Designing a minibinder against the flagellar export protein FliJ

The target is FliJ from Oscillospiraceae, possibly a single domain of it.

Target sequence: MARPKKARNFDEELMKVEAQITRHKNTIVELEETRKQIVREKQQSELSAVYQTISDSGMSIDQVISLIRQQSGEGESRAS

Starting binder sequence: GGLSSASVISILTTIIAALLSAVLGMLPMIDALEEKVEKIKEEAEDDDDDDEEEAEEEVEELKEEIERLQSSFSSAVRDLIRNLRALKALNS

Predicted structure:
């Protein structure tokens, strides 16, 4: 009777688990990059909607710049 | 509009300015946090010592902050559009 009884090969068990960990890590990296890209595209789309709404409101580029400066803290820089 | 329309327009303009500043300011903040996460991961990968557990905790904290900012960005955009539309209605 050859040794058909299964002896635990801890090195083989570790190697299998480590391969699974590597596979899942690679999947996580890919999903995280995909998530970042989707969030970027969502943010750009939302920002584009803001600019479109500004344009629809009749605001000029000068008014937009003034709004940005008012809230950036530079609006306190007085020339007079 | 009436006289109250001028007061409402002034209030809306102030709110819009604040929201626009917040919206535009959140994007570089999110970028900076994401860049910091990547730097921490790179340092942990290269060093492979007792800093790895500390790095994982810091990365998790930063990811939570990023998620809060992303949620705040979307909320600020929604509020900004609402106020811009209100301003347009008063000027029409």
């Amino acid at each position: 009777m050859a040794r058909p009884k299964k002896a635990r090969n801890f090195d083989e068990e570790l190697m299998k688990v480590e391969a699974q960990i590597t596979r899942h890590k690679n999947t996580i990296v890919e999903l995280e990059e995909t998530r970042k890209q989707i969030v970027r595209e969502k943010q750009q789309s939302e920002l584009s909607a803001v600019y479109q709404t500004i344009s629809d409101s009749g605001m000029s580029i000068d008014q937009v710049i003034s709004l940005i400066r008012q809230q950036s803290g530079e609006g306190e820089s007085r020339a007079s | 509009g009436g006289l109250s329309s001028a007061s409402v327009i002034s209030i809306l303009t102030t709110i819009i300015a604040a929201l626009l500043s917040a919206v535009l300011g959140m994007l570089p903040m999110i970028d900076a946090l994401e860049e910091k996460v990547e730097k921490i991961k790179e340092e942990a990968e290269d060093d492979d010592d007792d800093d790895e557990e500390e790095a994982e905790e810091e990365v998790e904290e930063l990811k939570e902050e990023i998620e809060r900012l992303q949620s705040s960005f979307s909320s600020a955009v929604r509020d900004l559009i609402r106020n811009l539309r209100a301003l347009k209605a008063l000027n029409s």

Every structure and every effect on binding described here is a computational prediction, not a measurement.

Problem 1. The starting design is the first incumbent, or best design so far. Does mutating it with Asp31Asn + Phe73Trp hurt binding?

Solution. Yes, predicted binding suffers, so the incumbent stays. Position 31, in the binder's first helix, makes no stable contact with either side chain. In the second helix, Phe73 rests against target Gln43 and Glu46; tryptophan keeps both and adds Leu47, but binder Leu27 loses its hold on Gln43. The larger ring may crowd this spot, although the trial cannot separate the two mutations.

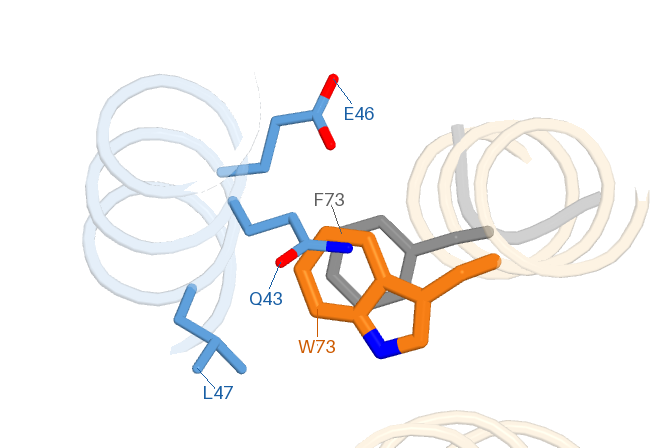
Phe73Trp beside target Gln43, Glu46 and Leu47, with the old side chain gray, the new one orange and the target's residues blue. Here and below, any dashes link polar atoms that lie close in one sampled model; some don't hold up in repeat predictions, and the text doesn't count them.

Problem 2. State whether Ile16Thr + Ser21Tyr + Leu80Val is favourable or unfavourable for binding.

Solution. Unfavourable in the prediction, and the set is dropped. In the first helix, Tyr21 trades serine's faint contact with target Gln71 for packing against Ile68 and Ser72, while Thr16 loses isoleucine's light touch on target Leu67. In the second, Val80 still meets target Val50. Shrinking two hydrophobic side chains may cost more than the tyrosine supplies.

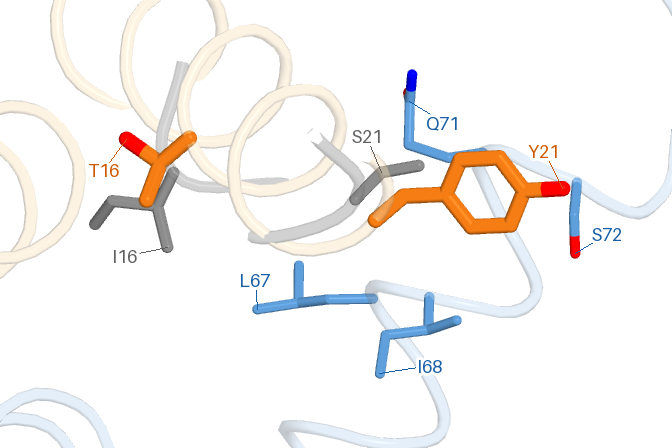
Ser21Tyr and Ile16Thr with target Leu67, Ile68, Gln71 and Ser72.

Problem 3. A colleague thinks the Glu34Gln variant binds more poorly than the incumbent. Is that true?

Solution. No, predicted binding is comparable, and the incumbent stands. Glu34, in the first helix, lies against target Lys36 and forms a salt bridge with Arg40, which neutral glutamine only grazes. Elsewhere, binder Leu27 and Lys41 lose contacts, while binder Lys88 gains a hydrogen bond to the backbone of target Asp56. The bridge to Arg40 appears dispensable, as exposed ion pairs often are.

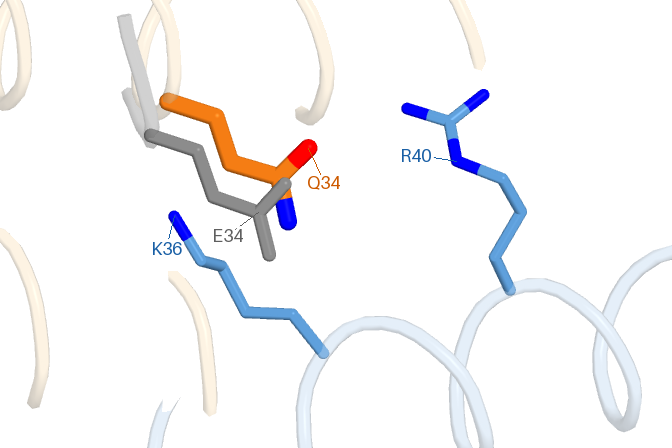
Glu34Gln with target Lys36 and Arg40.

Problem 4. Could Phe73Ser weaken the interaction with the target?

Solution. Yes, it is predicted to weaken it, and phenylalanine stays. The ring covers target Gln43 and Glu46, whereas serine makes no lasting contact. Though polar at their tips, those target side chains have carbon stretches that a ring can bury. Since tryptophan did not help in trial 1, the site seems to reward a good fit more than sheer bulk.

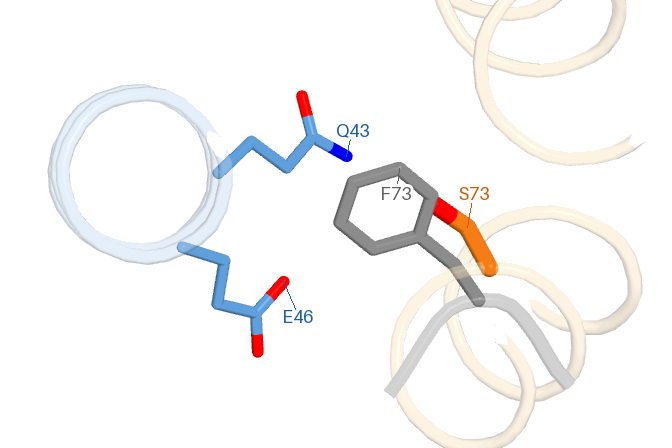
Phe73Ser with target Gln43 and Glu46.

Problem 5. Characterise the binding outcome of Glu67Val + Leu80Met + Leu84Met.

Solution. Predicted binding is impaired, and none of these second-helix mutations is kept. Val67 gives up a marginal contact with target Arg35, and Met80 meets target Val50 as leucine did. Leu84 nestles among target Thr53, Ile54 and Met59, but methionine retains only Ile54. Binder Ala17 also leaves target Leu67, and binder Glu38 loses its salt bridge to Lys36. A poorer fit at 84 is a plausible cause, though it is not isolated here.

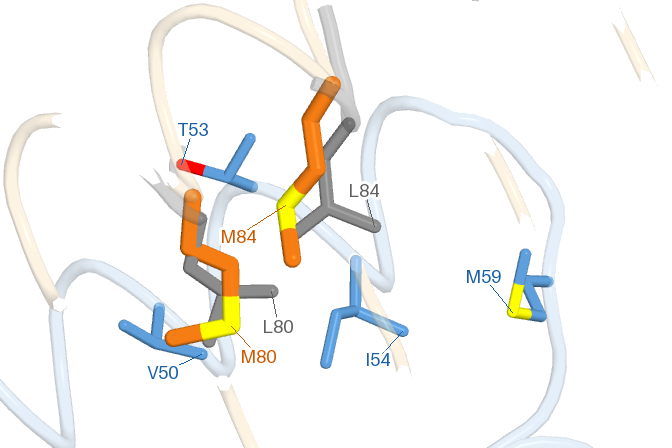
Leu84Met and Leu80Met with target Val50, Thr53, Ile54 and Met59.

Problem 6. Could Leu87Trp cost the binder some of its grip on the target?

Solution. No, the modelled grip tightens, and this variant becomes the incumbent. Near the end of the second helix, Leu87 only brushes Met59 in a target loop. Tryptophan lies against both Ser57 and Met59. Its broad ring probably covers surface that leucine could not reach, enough to outweigh the loss of two polar links, from binder Lys41 to target Glu32 and from binder Ser74 to target Lys42.

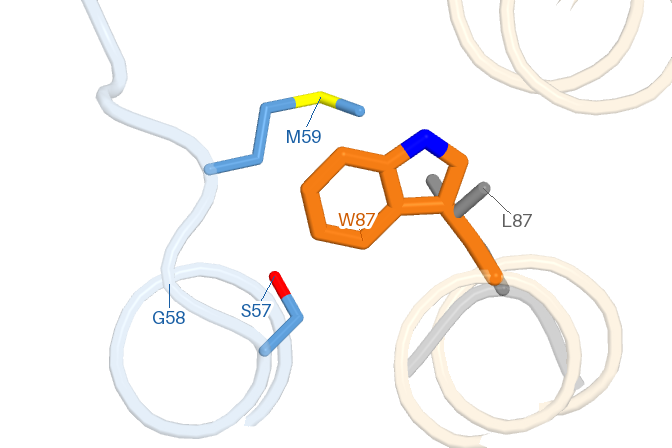
Leu87Trp with target Ser57, Gly58 and Met59.

Problem 7. Before Ile30Gln + Glu34Trp + Gln70Glu goes on an order sheet, say whether it hurts binding.

Solution. No, it is predicted to help, and all three mutations join the incumbent. In the first helix, Gln30 turns a faint contact with target Gln43 into a hydrogen bond, and Trp34 lies along target Lys36, which glutamate had been only skimming. In the second, Glu70 keeps the packing on target Val39 and adds a salt bridge to Arg35. Binder Ser74 regains its bond to target Lys42. Each change is chemically sensible, but the gain belongs to the set.

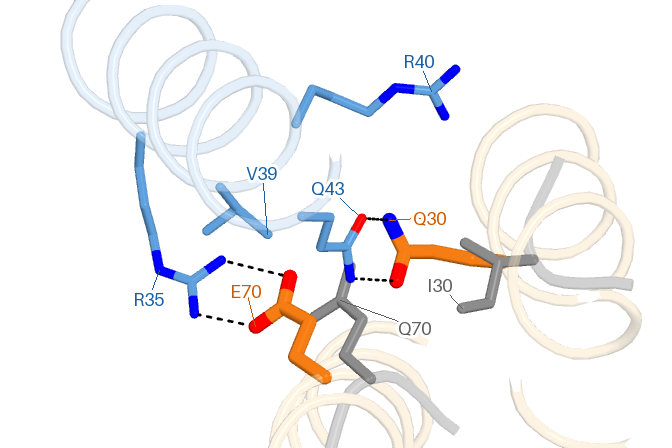
Gln70Glu and Ile30Gln with target Arg35, Val39, Arg40 and Gln43.

Problem 8. Is Leu84Glu favourable or unfavourable for binding?

Solution. Strongly unfavourable in the prediction, so leucine stays. Leu84 sits among target Thr53, Ile54 and Met59, and with glutamate there the binder can no longer be placed reliably on the target. Burying a charge in this largely nonpolar patch would mean stripping away its water with no partner to compensate, which probably explains so large a loss.

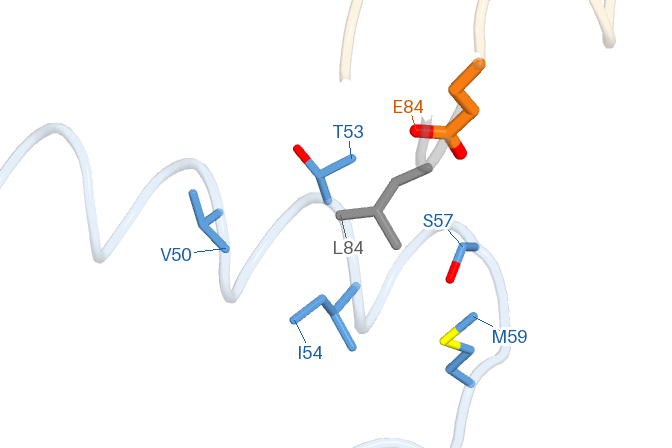
Leu84Glu, laid onto the earlier design's pose, with target Val50, Thr53, Ile54, Ser57 and Met59.

Problem 9. Is a colleague right that Ser21Ile + Glu70Phe + Phe73Glu binds more poorly than the incumbent?

Solution. Yes, predicted binding is far poorer, and the set is discarded. In the incumbent, Ser21 touches target Gln71, Glu70 engages target Arg35 and Val39, and Phe73 covers target Gln43, Glu46 and Leu47. The variant has no trustworthy bound arrangement, so its contacts cannot be read. Phe73Glu is a natural suspect, since it removes a useful ring and could put a negative charge beside target Glu46, but the other mutations may contribute.

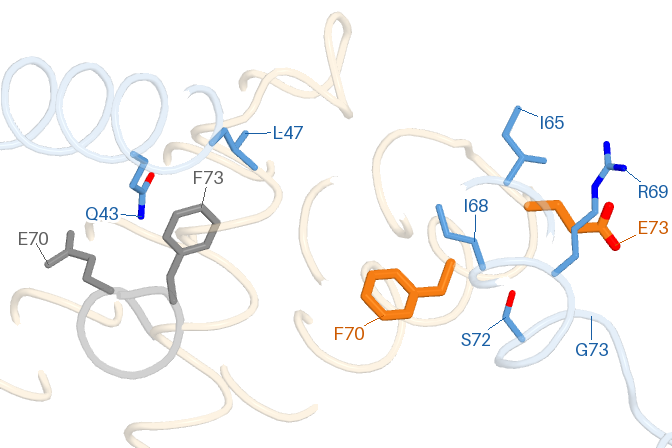
Glu70Phe and Phe73Glu, laid onto the earlier design's pose, with target residues including Gln43, Leu47, Ile65, Ile68 and Arg69.

Problem 10. Could Lys41Arg weaken the interaction?

Solution. Unlikely; it is predicted to stay similar, and the incumbent is unchanged. Lys41, in the first helix, has no stable partner at this stage. Arginine forms a salt bridge with target Glu32, and binder Ile16 picks up target Met59. An ion pair at the rim competes with water, which may be why it adds so little.

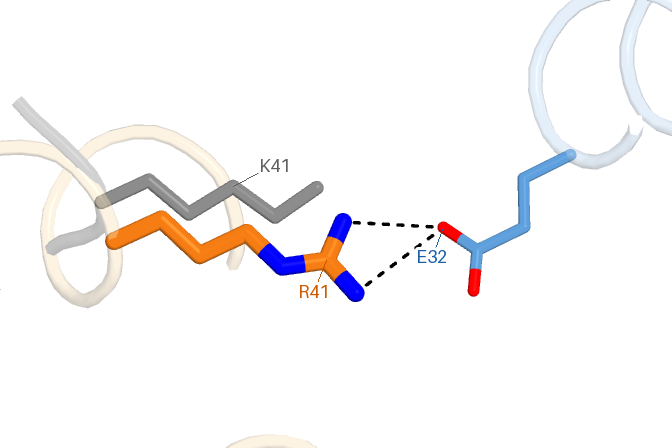
Lys41Arg with target Glu32.

Problem 11. Characterise the binding outcome of Ser21Gly + Gln30Ile + Trp34Glu.

Solution. Predicted binding is essentially unchanged, so the incumbent remains. Gly21 hydrogen-bonds through its backbone to target Gln71, which serine had leaned on. Ile30 loses the hydrogen bond to target Gln43. Glu34 keeps contact with target Lys36 and bridges to Arg40, while binder Glu38 and Lys41 pair with target Lys36 and Glu32. Two mutations from trial 7 are thus undone without evident cost, perhaps because these contacts compensate.

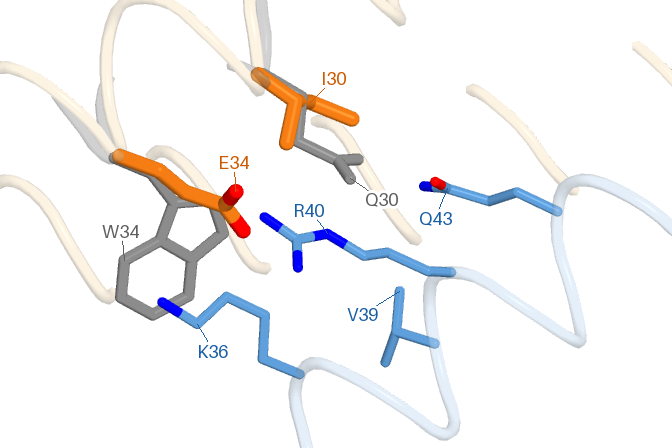
Trp34Glu and Gln30Ile with target Lys36, Val39, Arg40 and Gln43.

Problem 12. Could Ser21Gln loosen the binder's grip?

Solution. No, the modelled grip stays much as before, and serine is retained. Both side chains rest against target Gln71. The longer glutamine finds no additional partner, consistent with an edge position where extra reach buys little.

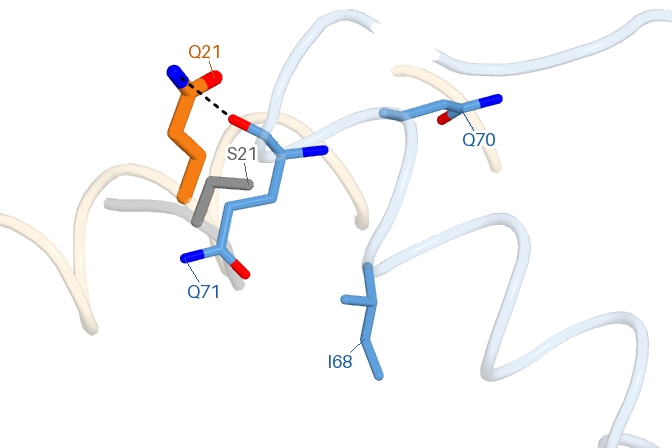
Ser21Gln with target Ile68, Gln70 and Gln71.

Problem 13. Before Glu70Ala is ordered, say whether it hurts binding.

Solution. No, it is predicted to be about neutral, and Glu70 stays. Alanine gives up the salt bridge to target Arg35 and only grazes Val39 and Gln43. The hydrogen bond from binder Ser74 to target Lys42 also goes. These links evidently carry little weight, so the Arg35 bridge alone is unlikely to explain the gain in trial 7.

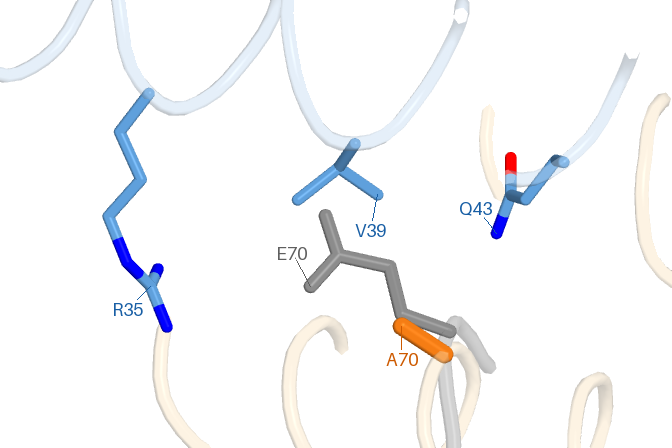
Glu70Ala with target Arg35, Val39 and Gln43.

Problem 14. State whether Leu20Glu + Asp31Gly is favourable or unfavourable.

Solution. Unfavourable for predicted binding, and neither is kept. Leu20, in the first helix, lightly touches target Val50 and Ile68; glutamate holds neither. Position 31 stays out of contact. The binder shifts, bringing its Ile9 onto target Gln71 and its Leu12 onto Met59 and Leu67, while its Leu27 leaves Gln43. A charge facing nonpolar surface could drive this, though glycine may also destabilise the helix.

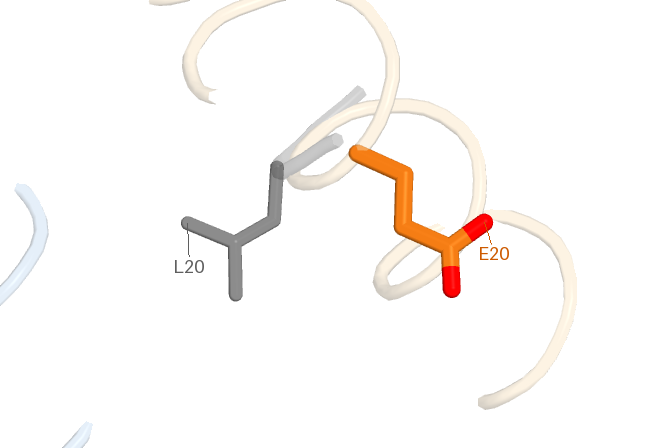
Leu20Glu, with the old binder laid onto the new pose and no target residue close enough to be drawn.

Problem 15. A colleague expects Ala18Tyr to bind more poorly than the incumbent. Do you agree?

Solution. No, computed binding is comparable, and the incumbent holds. Ala18, in the first helix, has no stable target contact, and tyrosine just reaches target Gln71. Binder Leu84 meanwhile loses target Met59. A large ring seems to offer little when it has so little surface to lie on.

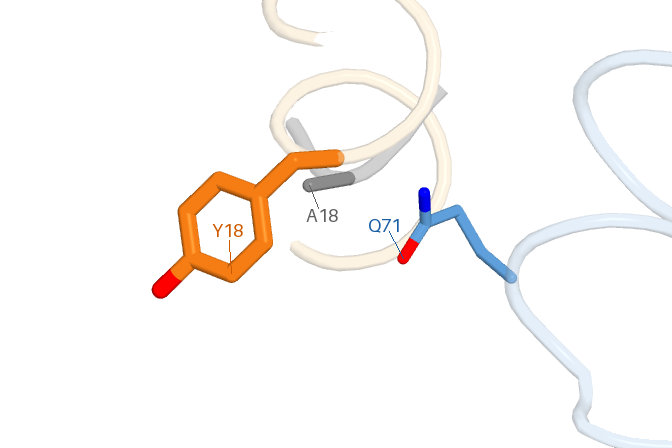
Ala18Tyr with target Gln71.

Problem 16. Could Leu24Ala + Asp31Asn + Glu67Tyr weaken the interaction?

Solution. Unlikely; the prediction is similar, and the set is not adopted. In the first helix, Ala24 loses leucine's slight contacts with target Leu47 and Tyr51, and Asn31 again has no partner. Tyr67 settles against target Arg35, which glutamate only brushed, and binder Leu20 gains target Leu67. Small gains and losses may cancel. That Asp31Asn is tolerated here points tentatively to Phe73Trp as the problem in trial 1.

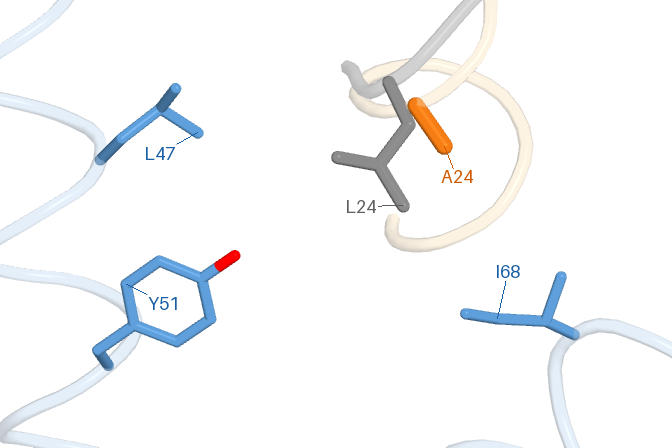
Leu24Ala with target Leu47, Tyr51 and Ile68.

Problem 17. Characterise the binding outcome of Thr13Glu + Trp34Glu + Phe73Tyr.

Solution. Predicted binding is about unchanged, as is the choice of incumbent. In the first helix, Thr13 skims target Leu67 and Gln70, while glutamate skims only Leu67. Glu34 lies on target Lys36 as tryptophan did. Tyr73 keeps the packing on target Gln43 and Glu46, and trades Leu47 for a hydrogen bond to the Gln43 backbone. A ring of similar size appears to do the same job.

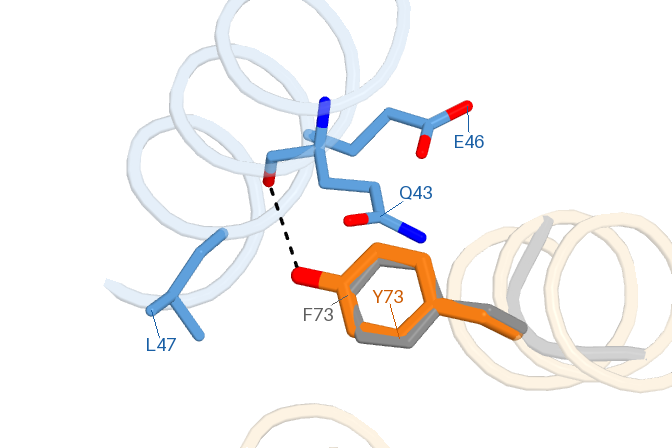
Phe73Tyr with target Gln43, Glu46 and Leu47.

Problem 18. Could Thr13Glu + Ala17Gly cost the binder some of its grip?

Solution. No, the predicted grip tightens, and this variant becomes the incumbent. Glu13 now rests properly against target Leu67, which threonine only skimmed. One turn along the helix, Gly17 grazes target Leu67 and Gln71 just as alanine did, and binder Leu27 loses target Gln43. Removing a methyl group may let the helix settle closer, but the contacts explain the gain only weakly. Thr13Glu brought no gain with other partners in trial 17, and Ala17Gly is untested alone.

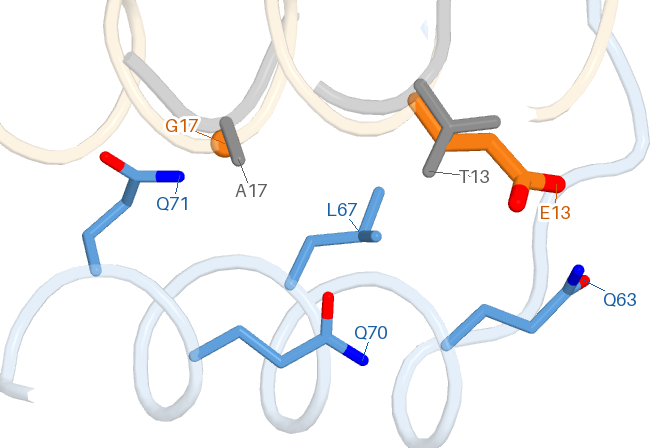
Ala17Gly and Thr13Glu with target Gln63, Leu67, Gln70 and Gln71.

Problem 19. Before Glu60Gln + Phe73Tyr goes on an order sheet, say whether it hurts binding.

Solution. No, it is essentially neutral in the prediction, and the incumbent stays. Position 60, in the second helix, makes no stable contact either way. Tyr73 again covers target Gln43 and Glu46 and exchanges Leu47 for a hydrogen bond to the Gln43 backbone, while binder Ile16 loses target Leu67. The added hydroxyl seems to bring no net benefit.

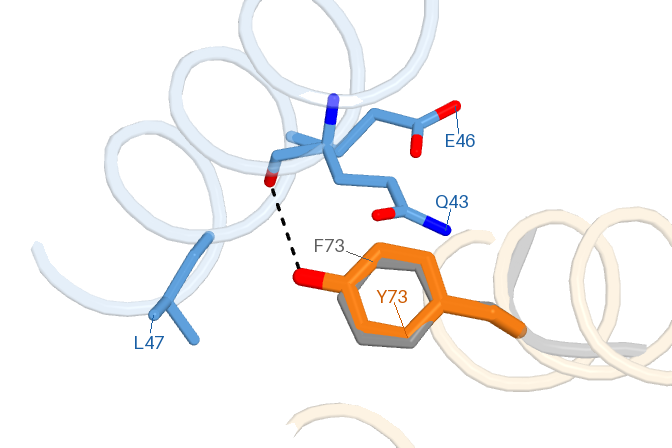
Phe73Tyr with target Gln43, Glu46 and Leu47.

The best design overall is the one from trial 18, carrying Thr13Glu + Ala17Gly + Ile30Gln + Glu34Trp + Gln70Glu + Leu87Trp. It is predicted to bind far better than the start, and its interface is modelled with confidence.

Final binder sequence: GGLSSASVISILETIIGALLSAVLGMLPMQDALWEKVEKIKEEAEDDDDDDEEEAEEEVEELKEEIERLESSFSSAVRDLIRNLRAWKALNS

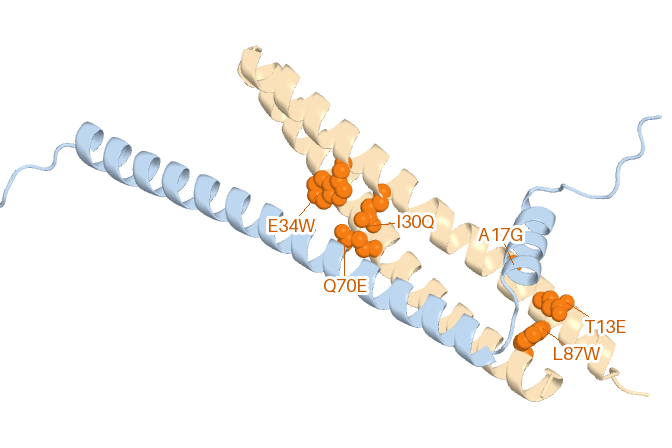
The whole final complex, with the target pale blue, the binder pale orange and the side chains that differ from the start as orange spheres.

The predictions favour a mostly hydrophobic stripe along the binder's second helix. Position 73 wants a ring the size of phenylalanine or tyrosine over target Gln43 and Glu46. Binder Val77, Leu80 and Ile81 surround target Val50, although 77 and 81 were never varied. Position 84 favours leucine against target Thr53, Ile54 and Met59, and position 87 favours tryptophan over target Ser57, Gly58 and Met59, the only gain traced to a single mutation.

On the first helix, the predictions favour keeping Ile16 and Leu20 against target Leu67 and Ile68, and using Glu13 together with Gly17, though all of this rests on combined mutations. Binder Gln30, Trp34 and Glu70 help as a group, yet each can be replaced with little predicted effect. Salt bridges to target Glu32, Arg35 and Arg40 appear to count for little, and the best design even leaves its Glu38 near the like charge of target Glu33.

Above all, the predictions argue against a charge at binder position 84 and a small side chain at 73. With less certainty, they also disfavour glutamate at 20 or 73, tryptophan at 73, and replacing the leucines at 80 and 84 with other hydrophobic residues.